The target is the tail completion protein of an uncultured Caudovirales phage.

Target sequence: MYKAVNVSDVSKALVAMLSDDQNLADINATICRSEVLNETPAMCPWLGIYRVMVNFQPRTLGVGGVGGSMRQLIDMAIVAQQSDGTSGEQCEDRLEELMAALCSALLSDTTVRGTVQIMSEMSISYDDYKVSGEQFMQTAILRATYETRVS

Starting minibinder sequence: HPALDRLADELEEALADSRFSVEVRPFPDGGGDDDDDDDRRTYVIAIRRRNKSGAVVMKGAVKAGDLDDIRVAGDSQRYTAADFLARVRRLAAQ

In silico complex, binder last:
């Protein structure tokens, strides 16, 4: 028997944690949860928090204990967007500033205010950039896997 | 832009005794490509908490010549100036 972590509690705690981060506030990042992806350069810098997947994995012991335990792995995506009116190079530099602040905030508390046990993986991928209304826009997708033990 | 200035004043008044402040800035900021009098110029309305972090809690975008078509980050609804102001007043009461 096990008690799964509610994914909405994790995503809400992520919003709270990132909203309290001074570096993200200094950058003027807007943080949204489960909303329509932003297409407007004027809303940048923008962070969108989304659930991706939940996996349950048995603990791999060959000897089963009474009540057996499982690992709950919660994959979250944070879509980060930046814009710049001058160049793709400046847009890239501004996106990296946002990503550095985001990474720092997430790594400052890998338990997401105690809603999970730890972050087991974090990676960043980048989408092709685009031009919207004379603005360069670039998107990064940070993927974080949070782990907890379900008893 | 007298109408935009008036909206900004109404927003400041609505937030005056609240834990929030408002900032209105042209977009792109400091670009210099367009005349400041251009009705097509986009302005960003940022509402911030007055605490240490100064976190942005609401962000809107509007063209100076069309103040009844305000977009709000994370919201698919388009707002009239009156509806946006009403939403800001509700925020201020929290």
């Amino acid at each position: 028997m096990y008690k799964a972590v509610n994914v909405s509690d994790v995503s809400k705690a992520l919003v709270a944690m990132l909203s309290d981060d001074q570096n993200l506030a200094d950058i003027n990042a807007t943080i949204c949860r489960s909303e329509v992806l932003n297409e407007t350069p004027a809303m940048c810098p923008w962070l969108g928090i989304y659930r991706v997947m939940v996996n349950f994995q048995p603990r791999t012991l060959g000897v089963g204990g009474v009540g057996g335990s499982m690992r709950q792995l919660i994959d979250m995506a944070i879509v980060a967007q930046q814009s710049d009116g001058t160049s793709g190079e400046q847009c890239e530099d501004r996106l990296e500033e946002l990503m550095a602040a985001l990474c720092s905030a997430l790594l400052s508390d890998t338990t997401v205010r105690g809603t999970v046990q730890i972050m087991s993986e974090m990676s960043i991928s980048y989408d092709d950039y685009k031009v919207s209304g004379e603005q360069f826009m670039q998107t990064a997708i940070l993927r974080a896997t949070y782990e907890t033990r379900v008893s | 832009h007298p109408a935009l200035d008036r909206l900004a004043d109404e927003l400041e008044e609505a937030l005056a005794d609240s834990r929030f402040s408002v900032e209105v800035r042209p977009f792109p900021d400091g670009g210099g490509d367009d005349d400041d009098d251009d009705d097509r110029r986009t302005y960003v309305i940022a509402i911030r908490r007055r605490n240490k972090s100064g976190a942005v809690v609401m962000k809107g975008a509007v063209k100076a010549g069309d103040l009844d078509d305000i977009r709000v980050a994370g919201d698919s609804q388009r707002y009239t100036a009156a509806d946006f102001l009403a939403r800001v007043r509700r925020l201020a009461a929290q």

All structures and binding effects described here are predicted by computation, and none has been measured.

According to the prediction, Val56Ile makes the binder better at holding the target. Binder position 56 lies in a loop, where both valine and isoleucine rest against target Asn28. Isoleucine keeps the branched shape and adds a carbon, so it may fill the same space more completely. This mutant becomes the parent sequence, on which further edits are made.

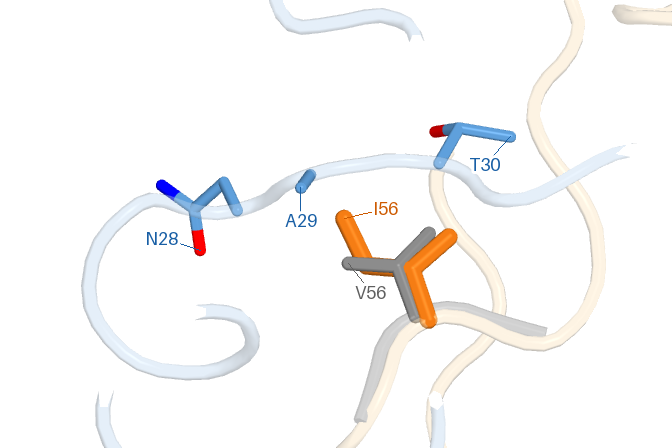
Val56Ile, with the old side chain in gray, the new one in orange, and target Asn28, Ala29 and Thr30 in blue. Dashes in these pictures mark polar contacts in a single prediction; the text follows the consensus of the predictions, so the two can differ.

What Ala55Val produces, where the target is concerned, is weaker predicted binding. The binder's loop alanine only grazes target Ser19 and Ala25, and with valine the binder cannot be placed reliably. A branched side chain may suit this spot in the loop poorly. The parent sequence keeps Ala55.

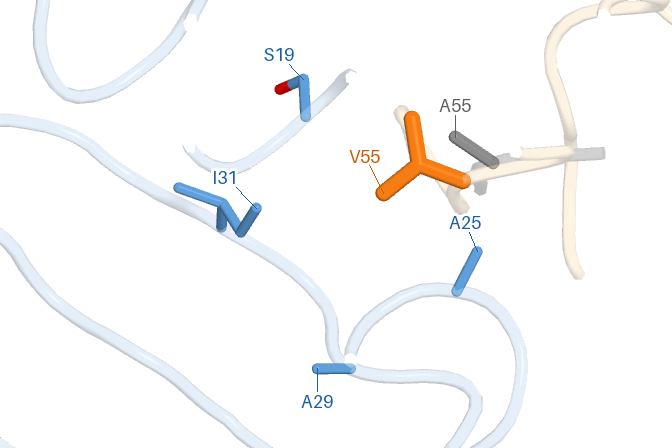
Ala55Val beside target Ser19, Ala25, Ala29 and Ile31.

When introduced together, Phe27Ile, Ser53Glu and Ala61Leu are predicted to impair binding severely. In the parent sequence, loop residue Phe27 lies against target Pro41, Ala42 and Gln135, the backbone of loop residue Ser53 hydrogen-bonds to target Gln22, and Ala61 in strand 3 meets target Met43. The mutant has no dependable bound structure. Loss of the flat ring and crowding at target Met43 are both plausible causes, but the edits cannot be separated. None is kept.

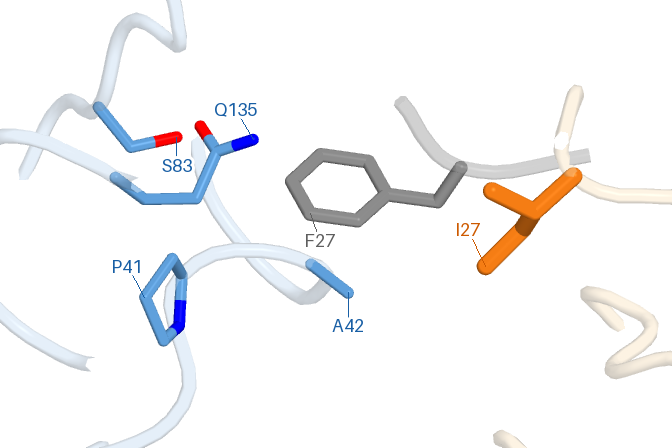
Phe27Ile beside target Pro41, Ala42, Ser83 and Gln135.

According to the prediction, Phe27Met, Ala55Ile and Gly74Asp make the binder far worse at holding the target. They replace the ring at 27 with a flexible chain, enlarge residue 55, and put an acid where a loop glycine skims target Cys32, Glu35 and Trp46. Repulsion from Glu35 could contribute, although the mutant's position is too uncertain to show it. The parent sequence stands.

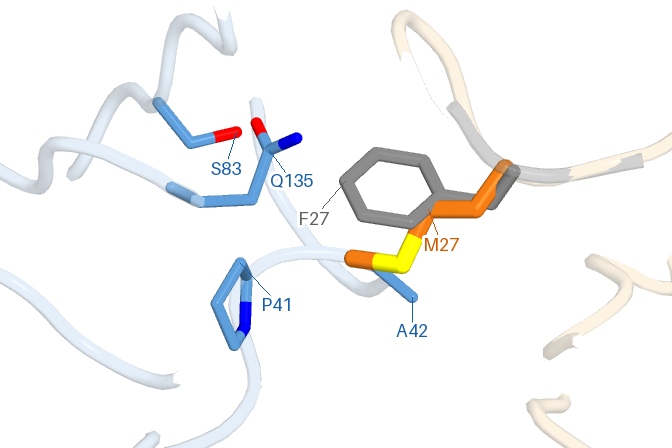
Phe27Met, overlaid on the parent's pose, with target Pro41, Ala42, Ser83 and Gln135.

What Ser76Asp produces is essentially unaltered predicted binding. The binder's loop serine makes glancing contact with target Glu35 and Val36, whereas aspartate settles against Val36. The closer fit brings no evident gain, perhaps because it also puts a negative charge near Glu35. The parent sequence is unchanged.

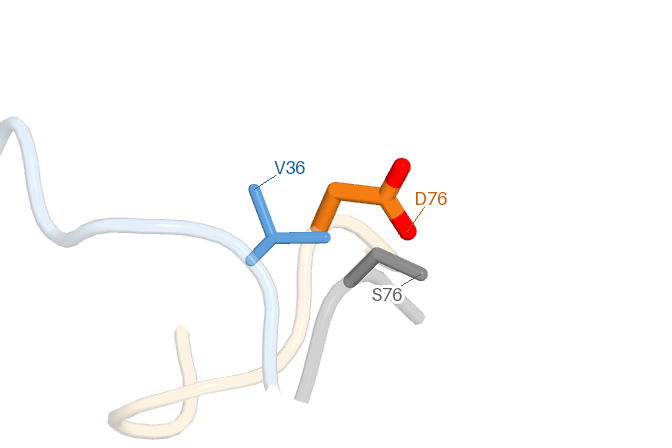
Ser76Asp beside target Val36.

When introduced into this binder, Ala55Gln, Ile56Phe and Asp75Arg impair modelled binding. The first two enlarge neighboring loop residues that face target Ser19, Ala25 and Asn28, while binder Asp75, in another loop, has no consistent partner. The new contacts cannot be read with confidence. Excess bulk at 55 would agree with Ala55Val, but either of the other edits could be responsible. All are dropped.

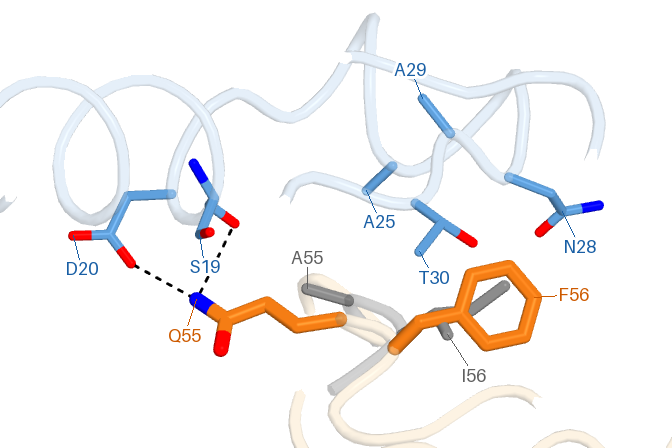
Ala55Gln and Ile56Phe near target Ser19, Ala25, Asn28 and Thr30.

The prediction is that Val44Tyr, Lys59Ile and Asp75Lys make the binder much worse at holding the target. Binder Val44 in strand 2 normally sits against target Ala42. Lys59 in strand 3 hydrogen-bonds to target Thr30 and the backbones of Asn28 and Met43, while Asp75 has no regular contact. Isoleucine cannot make lysine's side-chain bonds, and tyrosine may be too large, but no trustworthy complex emerges to distinguish these explanations. The edits are discarded.

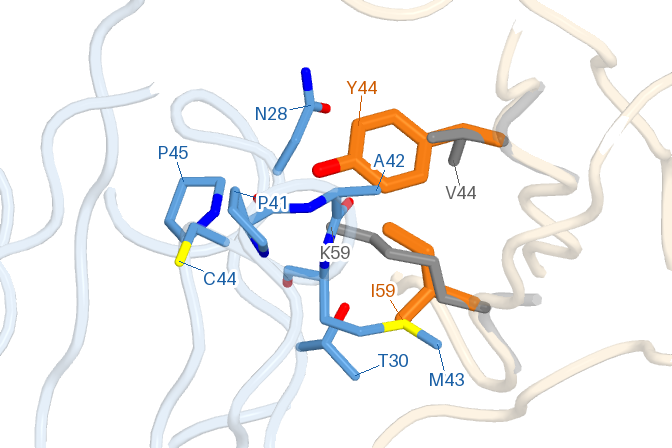
Lys59Ile and Val44Tyr, overlaid on the parent's pose, with target Asn28, Thr30, Ala42 and Met43.

What Arg40Asp, Ala46Pro and Arg48Lys produce together is tighter predicted binding. In the binder's strand 2, Lys48 preserves arginine's hydrogen bond to target Asn28. Position 46 in that strand and position 40 in a loop make no lasting target contact before or after. Meanwhile, binder Lys59 trades its bonds to target Thr30 and the Met43 backbone for bonds to the backbones of Ala42 and Cys44. This suggests a shift in how the binder sits, which cannot be credited to any one edit. All three enter the parent sequence.

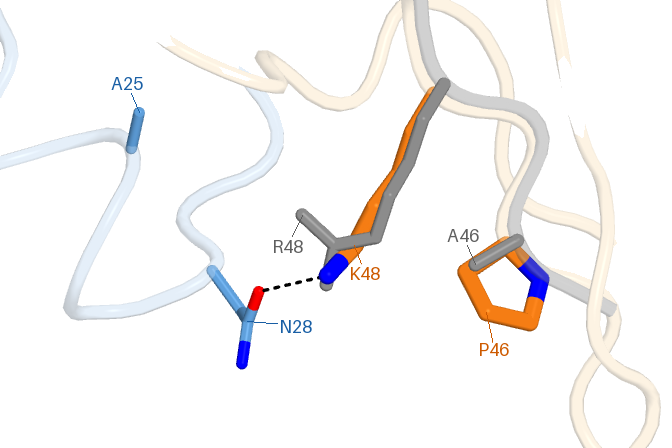
Arg48Lys and Ala46Pro with target Ala25 and Asn28.

When introduced into this binder, Asn51Glu improves computed binding to the target. Neither side chain at this loop position engages the target consistently. Nearby, however, binder Ser53 gains a hydrogen bond to the backbone of target Ser19 and nestles against Asp20 and Gln22. The benefit is therefore probably indirect, arising from how the loop is presented. Glu51 is carried forward.

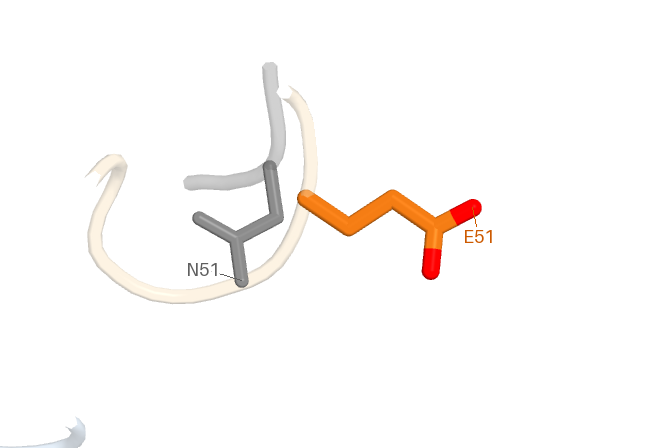
Asn51Glu, with no target residue near enough to be drawn.

According to the prediction, Lys48Glu, Gly74Leu and Asp75Ser make the binder far worse at holding the target. In the parent sequence, Lys48 bonds to target Asn28, the Gly74 backbone bonds to target Ser34, and Asp75 lies near the like charge of target Glu35. Serine should ease that repulsion, but reversing the charge at 48 or replacing a flexible glycine with leucine may cost more. The mutant's bound arrangement is unresolved, and none of the edits is kept.

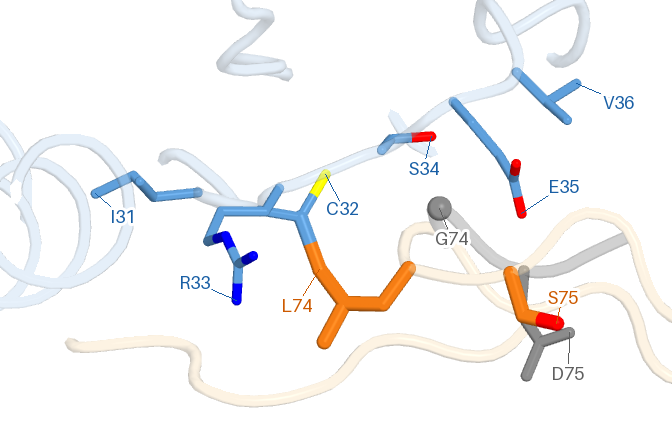
Gly74Leu and Asp75Ser along the target stretch from Ile31 to Val36.

What Ser76Asp, Gln77Arg and Phe84Tyr produce in the modelled complex is tighter binding. Binder Ser76 by now hydrogen-bonds to target Glu35, and aspartate gives up that bond while staying against target Val36. Binder positions 77, in the loop, and 84, in helix 2, have no persistent target contact in either form, so the contacts do not explain the gain. Ser76Asp alone makes little difference in the earlier background, which hints at a role for the other edits or the combination. All three join the parent sequence.

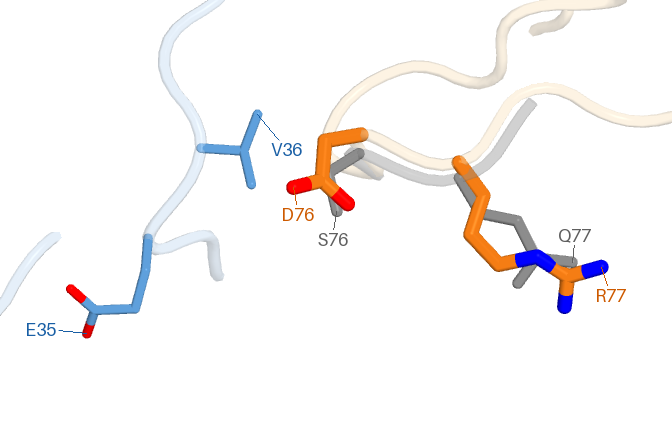
Ser76Asp and Gln77Arg with target Glu35 and Val36.

Introduced together, Phe27Gln, Ala55Lys and Ile56Thr greatly impair predicted binding. Each puts a polar side chain where a nonpolar one meets the target: binder Phe27 at target Pro41, Ala42 and Gln135, Ala55 now at target Ser19, and Ile56 at target Asn28 and Thr30. Disrupted packing is a reasonable inference, though the mutant finds no well-defined position and the blame cannot be divided. The parent sequence is retained.

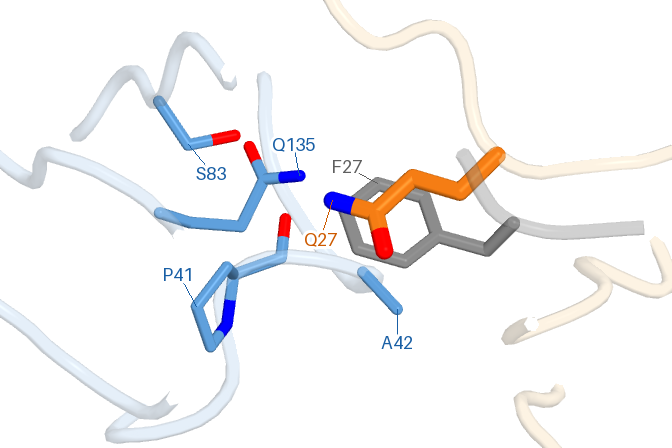
Phe27Gln beside target Pro41, Ala42, Ser83 and Gln135.

According to the prediction, Phe27Tyr, Lys48Tyr and Ala55Glu leave the binder much worse at holding the target. Binder Tyr27 keeps the ring's packing and adds hydrogen bonds to target Ser83, Gln135 and the Pro41 backbone, and the binder's Gly54 backbone gains a bond to target Asn28. However, Tyr48 only brushes Asn28, where lysine forms a hydrogen bond, and Glu55 hardly reaches target Ser19 and Ala25. Binder Arg49 and Ser53 both lose their bonds to the Ser19 backbone, and Arg49 loses its salt bridge with target Asp20. These losses appear to outweigh the new bonds, and the mutant is set aside.

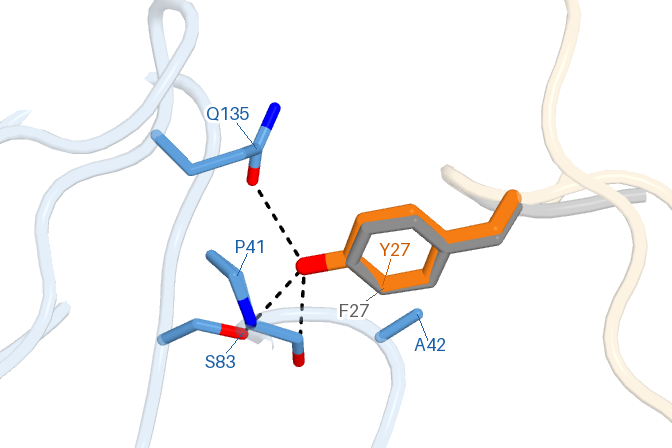
Phe27Tyr beside target Pro41, Ala42, Ser83 and Gln135.

What Phe27Asn produces on its own is far weaker predicted binding. Phenylalanine offers a broad nonpolar face to target Pro41, Ala42 and Gln135, and aromatic rings generally pair well with proline. Small, polar asparagine probably cannot cover this patch, and the mutant yields no reliable complex. Phe27 stays.

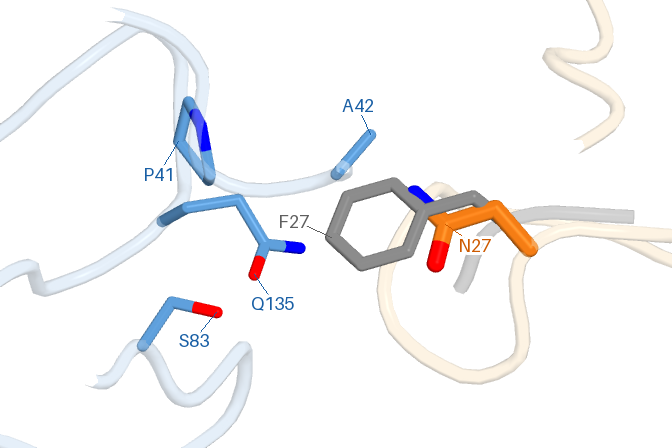
Phe27Asn beside target Pro41, Ala42, Ser83 and Gln135.

When introduced into this binder, Ser53Gln is expected to impair binding. The serine fits against target Asp20 and Gln22, hydrogen-bonding to the Ser19 backbone and, through its own backbone, to Gln22. Glutamine loses these bonds and only skims target Asp20, Gln22 and Ala25. Although also polar, it seems too long to let the loop sit close. The parent sequence keeps Ser53.

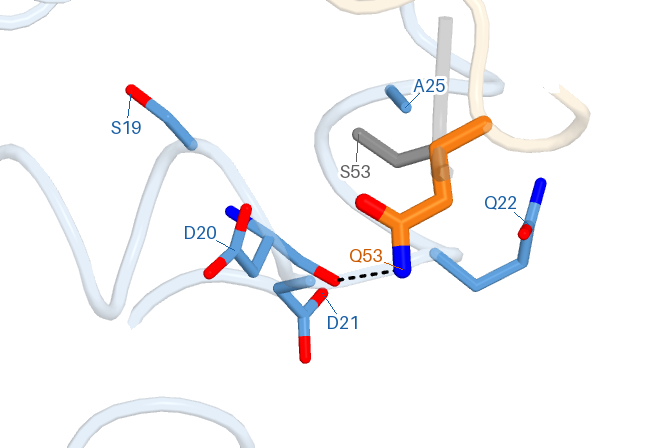
Ser53Gln beside target Ser19, Asp20, Gln22 and Ala25.

According to the prediction, Phe27Glu makes the binder far worse at holding the target. The ring that covers target Pro41, Ala42 and Gln135 gives way to an acid, and the binder's placement becomes uncertain. Burying a charge there would be costly, but the similar result with neutral asparagine points to loss of the ring's packing as the shared cause. The edit is not kept.

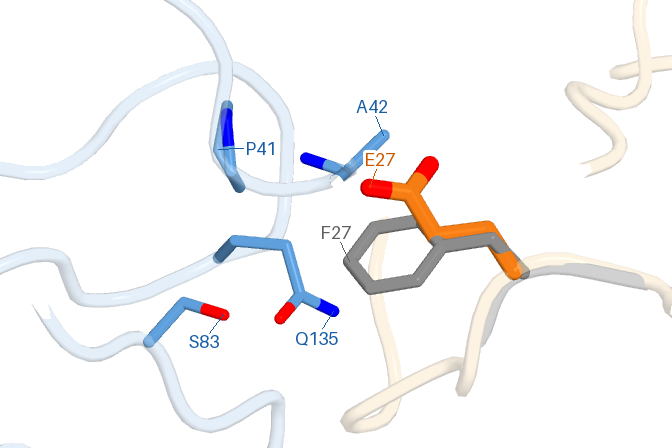
Phe27Glu, overlaid on the parent's pose, with target Pro41, Ala42, Ser83 and Gln135.

The best design overall carries Arg40Asp, Ala46Pro, Arg48Lys, Asn51Glu, Val56Ile, Ser76Asp, Gln77Arg and Phe84Tyr. It is predicted to bind far better than the starting design, and its interface is modelled with confidence.

Final sequence: HPALDRLADELEEALADSRFSVEVRPFPDGGGDDDDDDDDRTYVIPIKRREKSGAIVMKGAVKAGDLDDIRVAGDDRRYTAADYLARVRRLAAQ

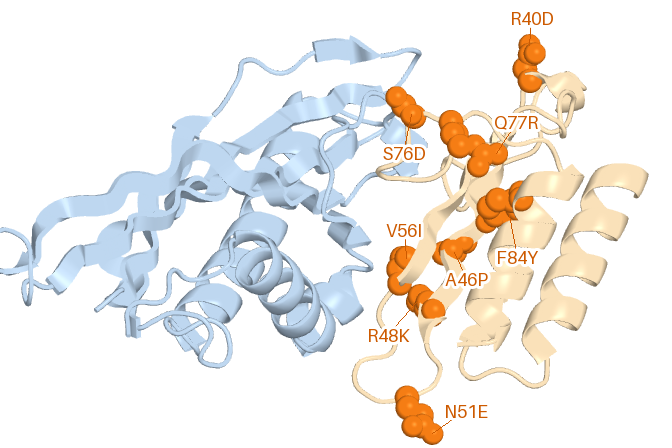
The whole final complex, with the target in pale blue, the binder in pale orange, and side chains that differ from the start as orange spheres.

The predictions favor a binder that covers target Pro41, Ala42 and Met43 with nonpolar groups. The clearest preference is phenylalanine at binder position 27. Every mutant replacing it fares much worse, although only asparagine and glutamate are tested alone. Binder Val44, Ala61 and Ala73 supply compact packing nearby, and Lys59 reaches the target backbone, but their individual importance is not isolated.

Along the target surface from Ser19 to Thr30, the predictions favor small binder residues at 53 and 55, serine and alanine, with isoleucine over valine at 56. Binder Lys48 offers a hydrogen bond to target Asn28, Arg49 pairs its positive charge with target Asp20, and Glu51 appears to help indirectly. Elsewhere, the backbone of binder Gly74 bonds to target Ser34, and Asp76 rests on target Val36.

The changes most clearly to avoid are replacing the ring at 27 with a small polar or acidic side chain and enlarging residue 53 or 55. On the weaker evidence of combined edits, the predictions also disfavor replacing Lys59 or Gly74, adding bulk at 44 or 61, and putting glutamate or tyrosine at 48.